Interviewer: The patch of bile acid 7-alpha dehydratase under discussion shows an exposed phenylalanine on a loop, with an asparagine before it and a proline after it. What surrounds it, and what are the two chains?

Designer: The enzyme is the target, and the binder is a 74-residue miniprotein. Every structure and every binding outcome discussed here is computed by a model; none is a laboratory measurement.
Target sequence: MTISLEDLAARLTALEDKEAIRALKARYLRACDLKQVEDVRDCFATGKIRIAYENFPEFDDRDAFVAIYQQMACNGGVYDIHHATNWQIDLESGTRATGKWSLNFRTILTGPRQVVRLAVEYDDVYEKRDGRWWIVETVSRVTSMLTEQVGEDGSVTVIALAEPPAA
Starting binder sequence: MRKRLRVRFINEMPDDEALRNKVKFIKELAEEGDEESDDIAIKLAKYIGMMRISIEAVYVYDEGDDIIIEFRFR

Folding the sequences together gives this model.
């Protein structure tokens, strides 16, 4: 069976689009961890968007979201890591895609000497505008939570072990 | 007249700079006096309550002409 040059180019474009979307999500999560506020903003499209994270305020505008992110994350004594994996990216068209991601999130809170670990599932929507992909919708659910206390002697004990919140 | 949002503490807030800064911001949102700022303040208070073991619970309720965000510290 022979694949035309047109078919081959289309398949290459689809792979490039999926990689660009994967890189976009990674860039967003890295910017959040490194507290690079303008890089966080630059991952979202301008205009009306949807950010709906469970147990957090909802936003329809990237600037409103970034203002709250800055207040919540850019404090001393807060050290976060977001590792998203198990992605499934579906190209609905040349300009629209969806993504599903599993997140392993850990924050260290040095004030209370506490570590919080969240398992989160994302459902994202992306749009391609002028050759570049943007997040236009991101929705999350917390599926489990674990909290650890760090003693002054360096011991670590589990102080909260939560089942997934009800859907 | 829309009810006024106020913050209340039960027991002493721990010595935690990041928590103090977040609670200060929530109080500033409550001082804005508009519906959107109040909604954000309430949701952030509940979020902080979930994330910090030092907070036993966060309750939101009416009291006269006020809506109270109550942080219950352990």
């Amino acid at each position: 069976m022979t694949i035309s040059l047109e078919d081959l180019a289309a398949r290459l474009t689809a792979l490039e689009d999926k990689e660009a979307i994967r890189a976009l999500k990674a860039r967003y999560l890295r910017a959040c961890d490194l507290k690079q506020v303008e890089d966080v903003r630059d991952c979202f499209a301008t205009g009306k968007i949807r950010i709906a994270y469970e147990n957090f305020p909802e936003f329809d505008d990237r600037d409103a979201f970034v203002a709250i992110y800055q207040q919540m994350a850019c404090n001393g004594g807060v050290y976060d890591i977001h590792h998203a994996t198990n992605w499934q990216i579906d190209l609905e068209s040349g300009t629209r895609a969806t993504g599903k991601w599993s997140l392993n999130f850990r924050t260290i809170l040095t004030g209370p000497r506490q570590v919080v670990r969240l398992a989160v599932e994302y459902d994202d929507v992306y749009e391609k505008r002028d050759g570049r992909w943007w997040i236009v919708e991101t929705v999350s659910r917390v599926t489990s939570m674990l909290t650890e206390q760090v003693g002054e002697d360096g011991s670590v004990t589990v102080i909260a072990l939560a089942e997934p919140p009800a859907a | 007249m829309r009810k006024r949002l106020r913050v209340r503490f039960i027991n002493e807030m721990p010595d935690d700079e990041a928590l103090r800064n977040k609670v200060k911001f929530i109080k500033e949102l409550a001082e804005e006096g508009d519906e959107e700022s109040d909604d954000i303040a309430i949701k952030l208070a509940k979020y902080i309550g979930m994330m910090r073991i030092s907070i036993e619970a966060v309750y939101v309720y009416d009291e006269g002409d006020d809506i109270i965000i109550e942080f219950r510290f352990r």
The phenylalanine is the target's Phe56, between Asn55 and Pro57. Nearby lie Ile68, Gln71 and Met72 on a helix, the Asn75 loop, and strands carrying Leu109, Gln114, Val116 and Ile159. In the starting model, the binder's first helix covers Ile68 to Asn75, its second helix covers the Phe56 loop, and the loop after that helix reaches Gln114.

Interviewer: Start with the binder's Ile55, in the loop beyond the second helix. What do you expect Ile55Phe to do to the strength of binding, if anything?

Designer: Ile55 has no steady contact with the target. Even so, the substitution probably weakens binding, by a large margin, so the starting design remains the parent sequence. The model no longer settles on a placement for the variant. The contacts don't explain this; the larger ring may disturb the binder itself.

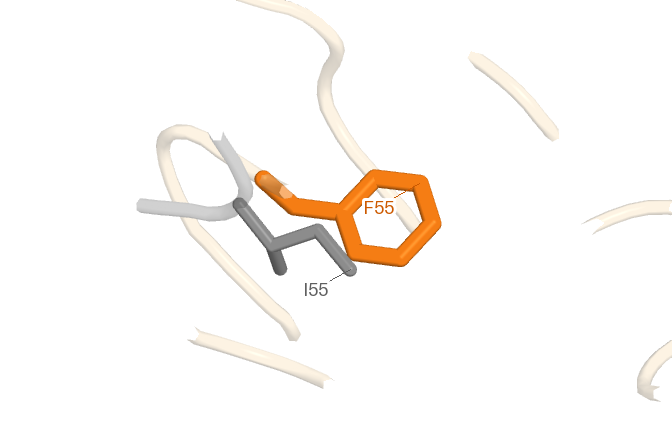
Ile55Phe laid onto the earlier pose, old side chain gray and new one orange, with no target residue (these would be blue) close enough to be drawn. In every panel, a dashed line is a polar contact in that particular model; the text goes by what most predictions agree on, which may be fewer bonds.

Interviewer: Asp16 is in a binder loop, near the target's Gly111 and Pro112. Will Asp16Val let the binder engage the target more strongly?

Designer: Asp16 makes only fleeting contact with those two residues. The prediction is no, far less strongly, and the parent sequence is unchanged. With valine, the modelled complex loses its defined arrangement. Such slight contacts can't account for so large a drop. One possibility is that this loop needs a polar, charged residue rather than a greasy one.

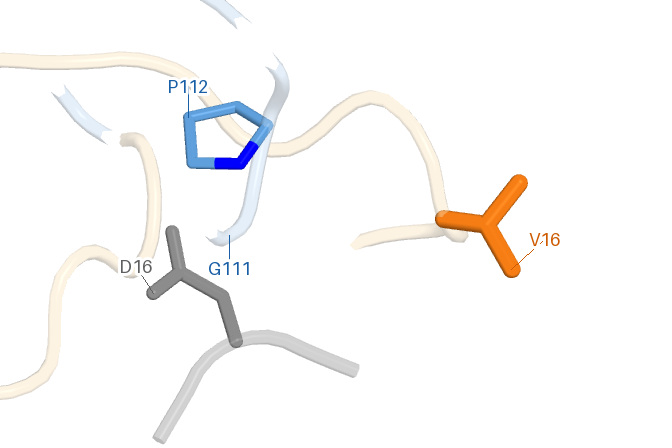
Asp16Val laid onto the earlier pose, with the target's Gly111 and Pro112.

Interviewer: Tyr47 is on the binder's second helix. How does Tyr47Asn change affinity for the target?

Designer: Tyr47 lies against the target's Asn55 and Phe56. The substitution probably lowers affinity a great deal, so the parent sequence stands. Asn47's side chain gains a hydrogen bond to the backbone of Asn55 but gives up the packing on Phe56. Elsewhere, Lys22 loses its hydrogen bond to Met72's backbone, and Met51 loses its backbone hydrogen bond to Gln114. Ser54 picks up a backbone bond to Gln114, and Ile53 replaces Arg52 against Leu109. A likely reason is that a small polar side chain can't replace an aromatic ring beside Phe56.

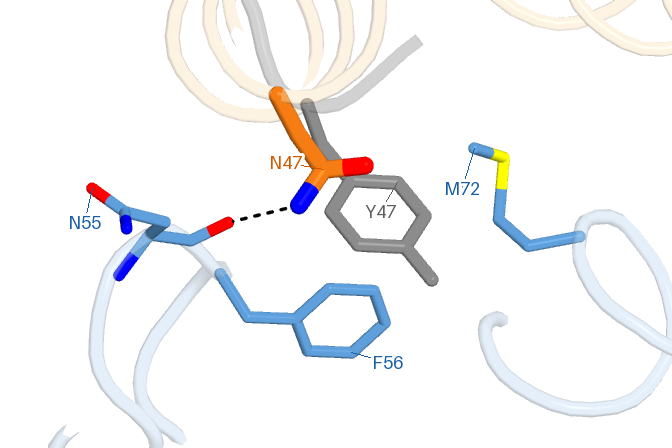
Tyr47Asn, with the target's Asn55, Phe56 and Met72.

Interviewer: One turn earlier on that helix is Leu44. With respect to the target, is the Leu44His variant predicted to be an improvement on the running best?

Designer: Leu44 is among the best-connected binder residues, touching the target's Phe56, Pro57, Ile68 and Met72. The predicted answer is no, a long step backward, and the parent sequence is kept. The histidine variant gives no dependable pose. Histidine is more polar than leucine, and probably suits this nonpolar pocket poorly.

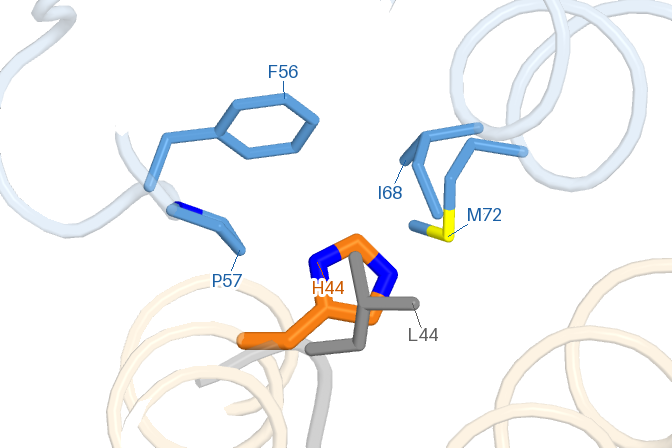
Leu44His, with the target's Phe56, Pro57, Ile68 and Met72.

Interviewer: Back to position 47, where the parent sequence still has tyrosine against Asn55 and Phe56. True or false: Tyr47Phe makes the binder a weaker binder of the target.

Designer: False; it is predicted to become a stronger binder, by a clear step. The variant becomes the new parent sequence, and what follows is built on Phe47. The ring still packs on Phe56, though its steady contact with Asn55 is gone. Removing the hydroxyl leaves a less polar face, which probably suits the target's phenylalanine better.

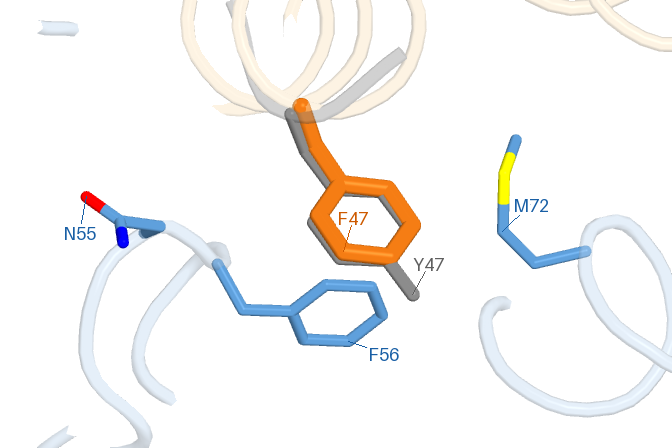
Tyr47Phe, with the target's Asn55, Phe56 and Met72.

Interviewer: On that new parent sequence, take Leu44 again, still set among Phe56, Pro57, Ile68 and Met72. What would Leu44Lys do to the strength of binding, if anything?

Designer: It probably weakens it, and severely, so the Phe47 design stays in place. The lysine variant has no pose the model can be sure of. The likely problem is a positive charge placed where the target offers mostly nonpolar surface.

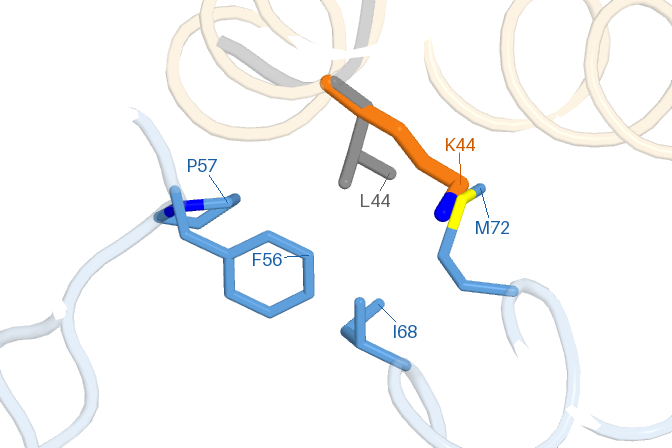
Leu44Lys laid onto the earlier pose, with the target's Phe56, Pro57, Ile68 and Met72.

Interviewer: Ala18 is on the binder's first helix. Will Ala18Leu let the binder engage the target more strongly?

Designer: Ala18 rests against the target's Asn75. The model says no, much less strongly, and the parent sequence doesn't change. With leucine, the predicted placement becomes unreliable. Leucine is considerably bulkier than alanine, so crowding beside the Asn75 loop is a reasonable guess.

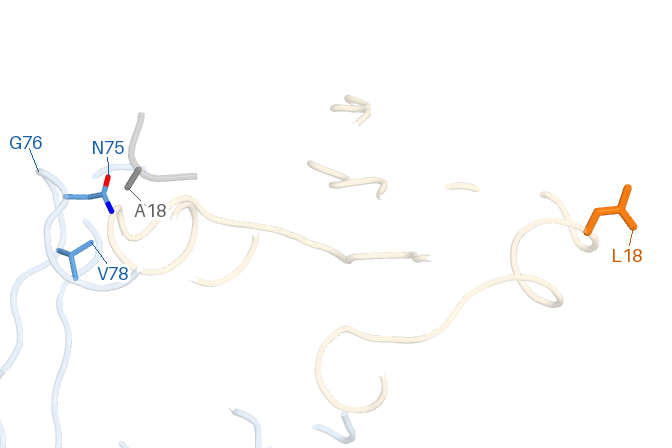
Ala18Leu laid onto the earlier pose, with the target's Asn75, Gly76 and Val78.

Interviewer: Ile53 follows the second helix. How does Ile53Ser change affinity for the target?

Designer: Ile53 does two jobs: its backbone hydrogen-bonds to the target's Gln114, and its side chain packs on Gln114, Gln149 and Ile159. The substitution probably lowers affinity sharply, so the parent sequence is retained. No trustworthy pose remains for the serine variant. Serine is small and polar, and probably supplies too little nonpolar surface here.

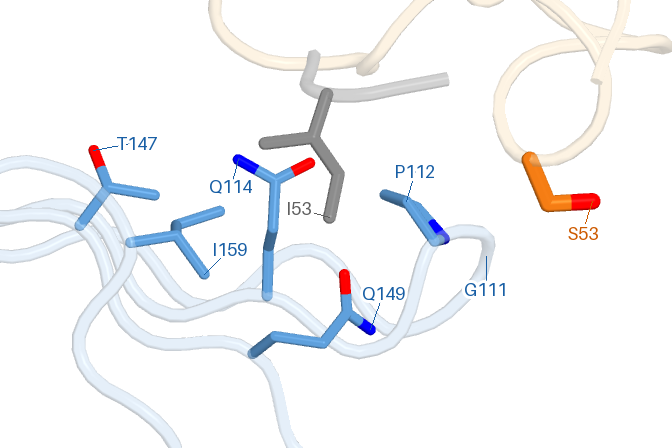
Ile53Ser laid onto the earlier pose, with the target's Gly111, Pro112, Gln114, Thr147, Gln149 and Ile159.

Interviewer: Met51 is near the end of the second helix. Is the Met51Val variant predicted to be an improvement on the running best?

Designer: Met51 packs on the target's Val116, and its backbone hydrogen-bonds to Gln114. The forecast is no, a big step backward; the parent sequence is still the Phe47 design. Val51 only grazes Leu109 and Val116, and the bond to Gln114 disappears. Valine stays nonpolar but is shorter, so reach is probably what is missing.

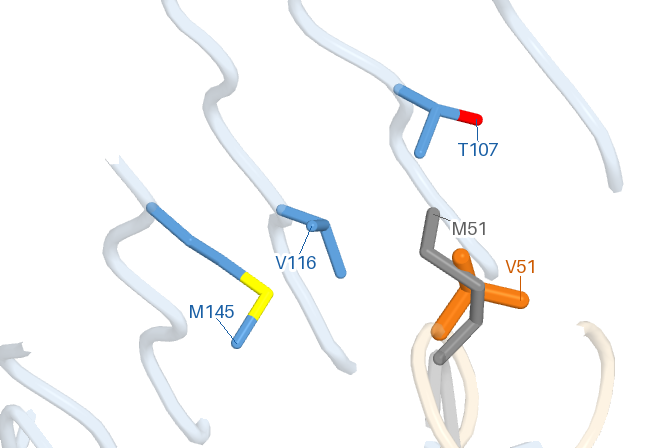
Met51Val, with the target's Thr107, Val116 and Met145.

Interviewer: Phe25 is on the first helix. True or false: Phe25Trp makes the binder a weaker binder of the target.

Designer: Phe25 packs on the target's Ile68 and Gln71. True, it is predicted to become much weaker, and the parent sequence holds. Trp25 touches the same two residues, so the local contacts don't show the fault. Farther away, Ile48 gains packing on Met72, while Ile40 loses Pro57 and Met51 loses its backbone bond to Gln114. The larger side chain may shift the binder slightly.

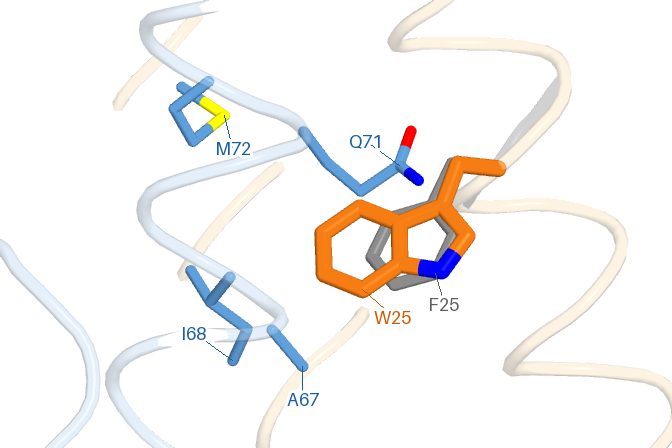
Phe25Trp, with the target's Ala67, Ile68, Gln71 and Met72.

Interviewer: Position 47 now holds phenylalanine, packed on the target's Phe56. What would you expect Phe47His to do to the strength of binding, if anything?

Designer: Probably weaken it, by a wide margin, leaving the parent sequence as it was. His47 still packs on Phe56, and its side chain adds a hydrogen bond to Asn55's backbone. Yet Lys22 loses its bond to Met72's backbone, and both Met51 and Ile53 lose their backbone bonds to Gln114; Ile48's new packing on Met72 is the only gain elsewhere. Histidine is aromatic but polar, so a ring alone is apparently not enough.

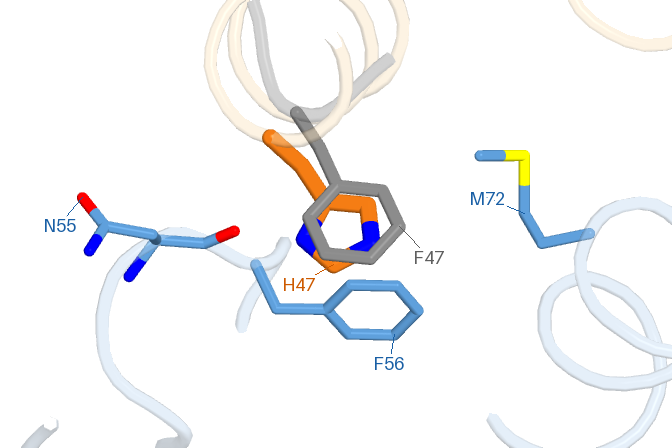
Phe47His, with the target's Asn55, Phe56 and Met72.

Interviewer: Return to Phe25, against Ile68 and Gln71. Will Phe25Tyr let the binder engage the target more strongly?

Designer: No, less strongly, according to the prediction, though the loss is smaller than with tryptophan. The parent sequence keeps Phe25. Tyr25 packs on the same two residues, so the contacts don't explain the result. The added hydroxyl's polarity may be unwelcome there.

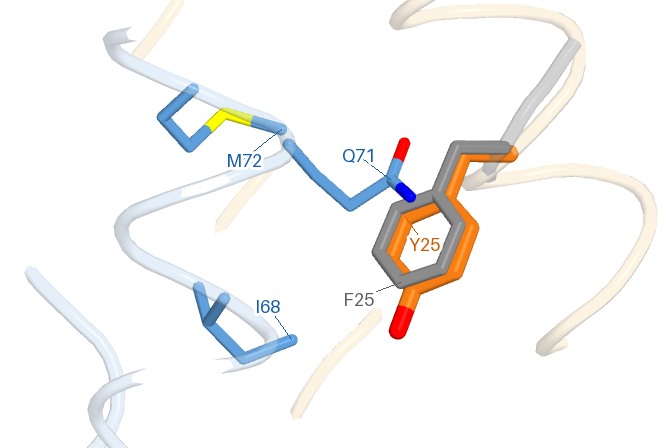
Phe25Tyr, with the target's Ile68, Gln71 and Met72.

Interviewer: Ile53 still bonds to Gln114 through its backbone and packs on Gln114, Gln149 and Ile159. How does Ile53Arg change affinity for the target?

Designer: It probably lowers it drastically, so isoleucine stays in the parent sequence. The model finds no convincing pose for the arginine variant. Arginine is long and charged, which probably fits badly where a compact nonpolar side chain sits against Ile159.

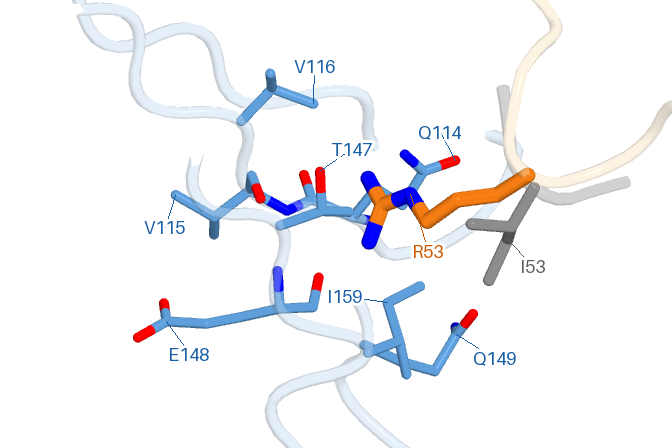
Ile53Arg laid onto the earlier pose, with the target's Gln114, Val115, Val116, Thr147, Glu148, Gln149 and Ile159.

Interviewer: Lys22 is on the first helix. With respect to the target, is the Lys22Gln variant predicted to be an improvement on the running best?

Designer: Lys22 packs on the target's Met72, and its side chain hydrogen-bonds to that residue's backbone. Yes, a clear improvement is predicted, and the parent sequence now carries both Phe47 and Gln22. Gln22 keeps the same bond and the same packing, so the contact pattern doesn't reveal the source of the gain. Losing a positive charge beside nonpolar Met72 may help.

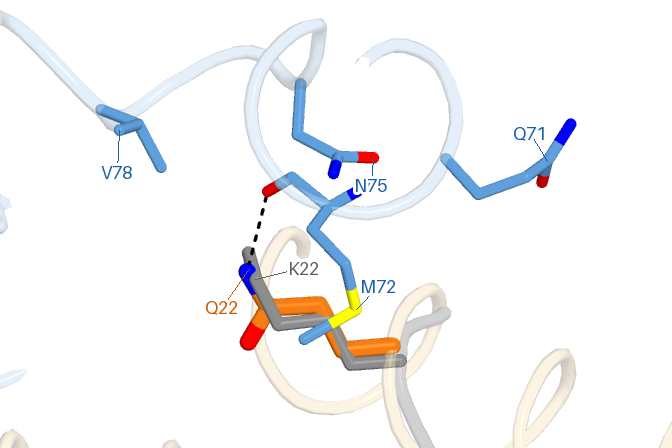
Lys22Gln, with the target's Gln71, Met72, Asn75 and Val78.

Interviewer: On this newer parent sequence, Ile53 has the same contacts with Gln114, Gln149 and Ile159. True or false: Ile53Ser makes the binder a weaker binder of the target.

Designer: True; it is predicted to become far weaker, as it did before Gln22 was present, and the parent sequence is unchanged. Once more the model can't place the variant with confidence. The same inference holds: serine probably offers too little nonpolar surface.

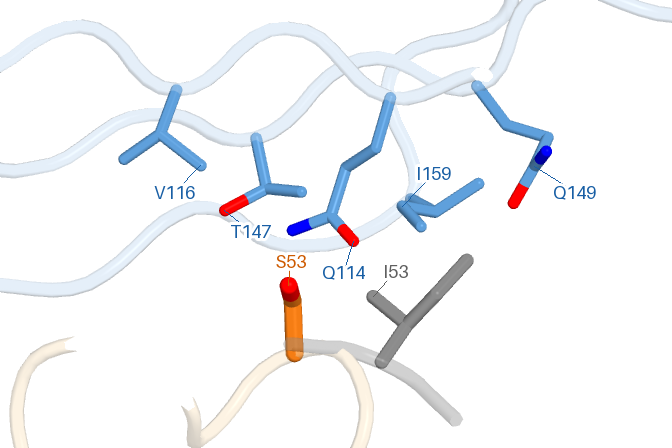
Ile53Ser laid onto the earlier pose, with the target's Gln114, Val116, Thr147, Gln149 and Ile159.

Interviewer: Which design stands as the overall best?

Designer: The parent sequence with Tyr47Phe and Lys22Gln. It is predicted to bind far better than the starting design, and its modelled interface is confident.
Final binder sequence: MRKRLRVRFINEMPDDEALRNQVKFIKELAEEGDEESDDIAIKLAKFIGMMRISIEAVYVYDEGDDIIIEFRFR

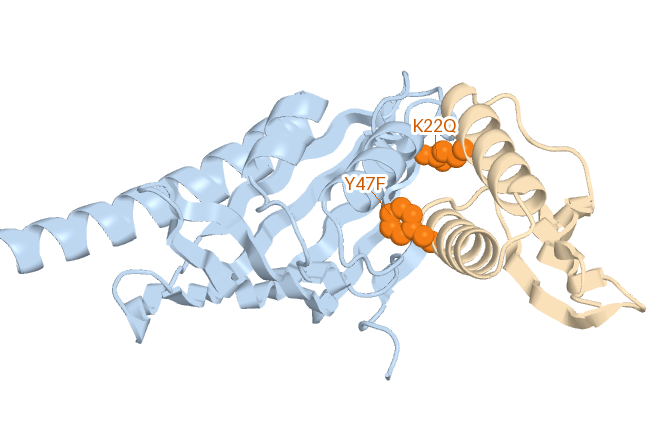
The whole final complex, target pale blue and binder pale orange, with the side chains that differ from the start as orange spheres.

Interviewer: So what does this target want from a binder?

Designer: The predictions favor a nonpolar second helix over the Phe56 loop. Position 47 wants phenylalanine: tyrosine is acceptable but weaker, while asparagine and histidine fail despite their new hydrogen bonds to Asn55. Position 44 wants leucine, not histidine or lysine. Position 51 favors methionine over the shorter valine.

After that helix, position 53 wants isoleucine against Gln114, Gln149 and Ile159; serine and arginine both fare badly. On the first helix, position 25 favors phenylalanine over tyrosine and, more strongly, over tryptophan. Position 22 favors a neutral side chain that still bonds to Met72's backbone, as glutamine does, and position 18 favors small alanine beside Asn75.

The things to avoid are polar or charged groups in the nonpolar contacts, and extra bulk where the fit is close. Asp16 and Ile55 are also best left alone, though their contacts don't say why. Asn21, Ile40, Lys43, Met50 and Arg52 touch the target in the final model too, but no variant tests them, so their importance remains open.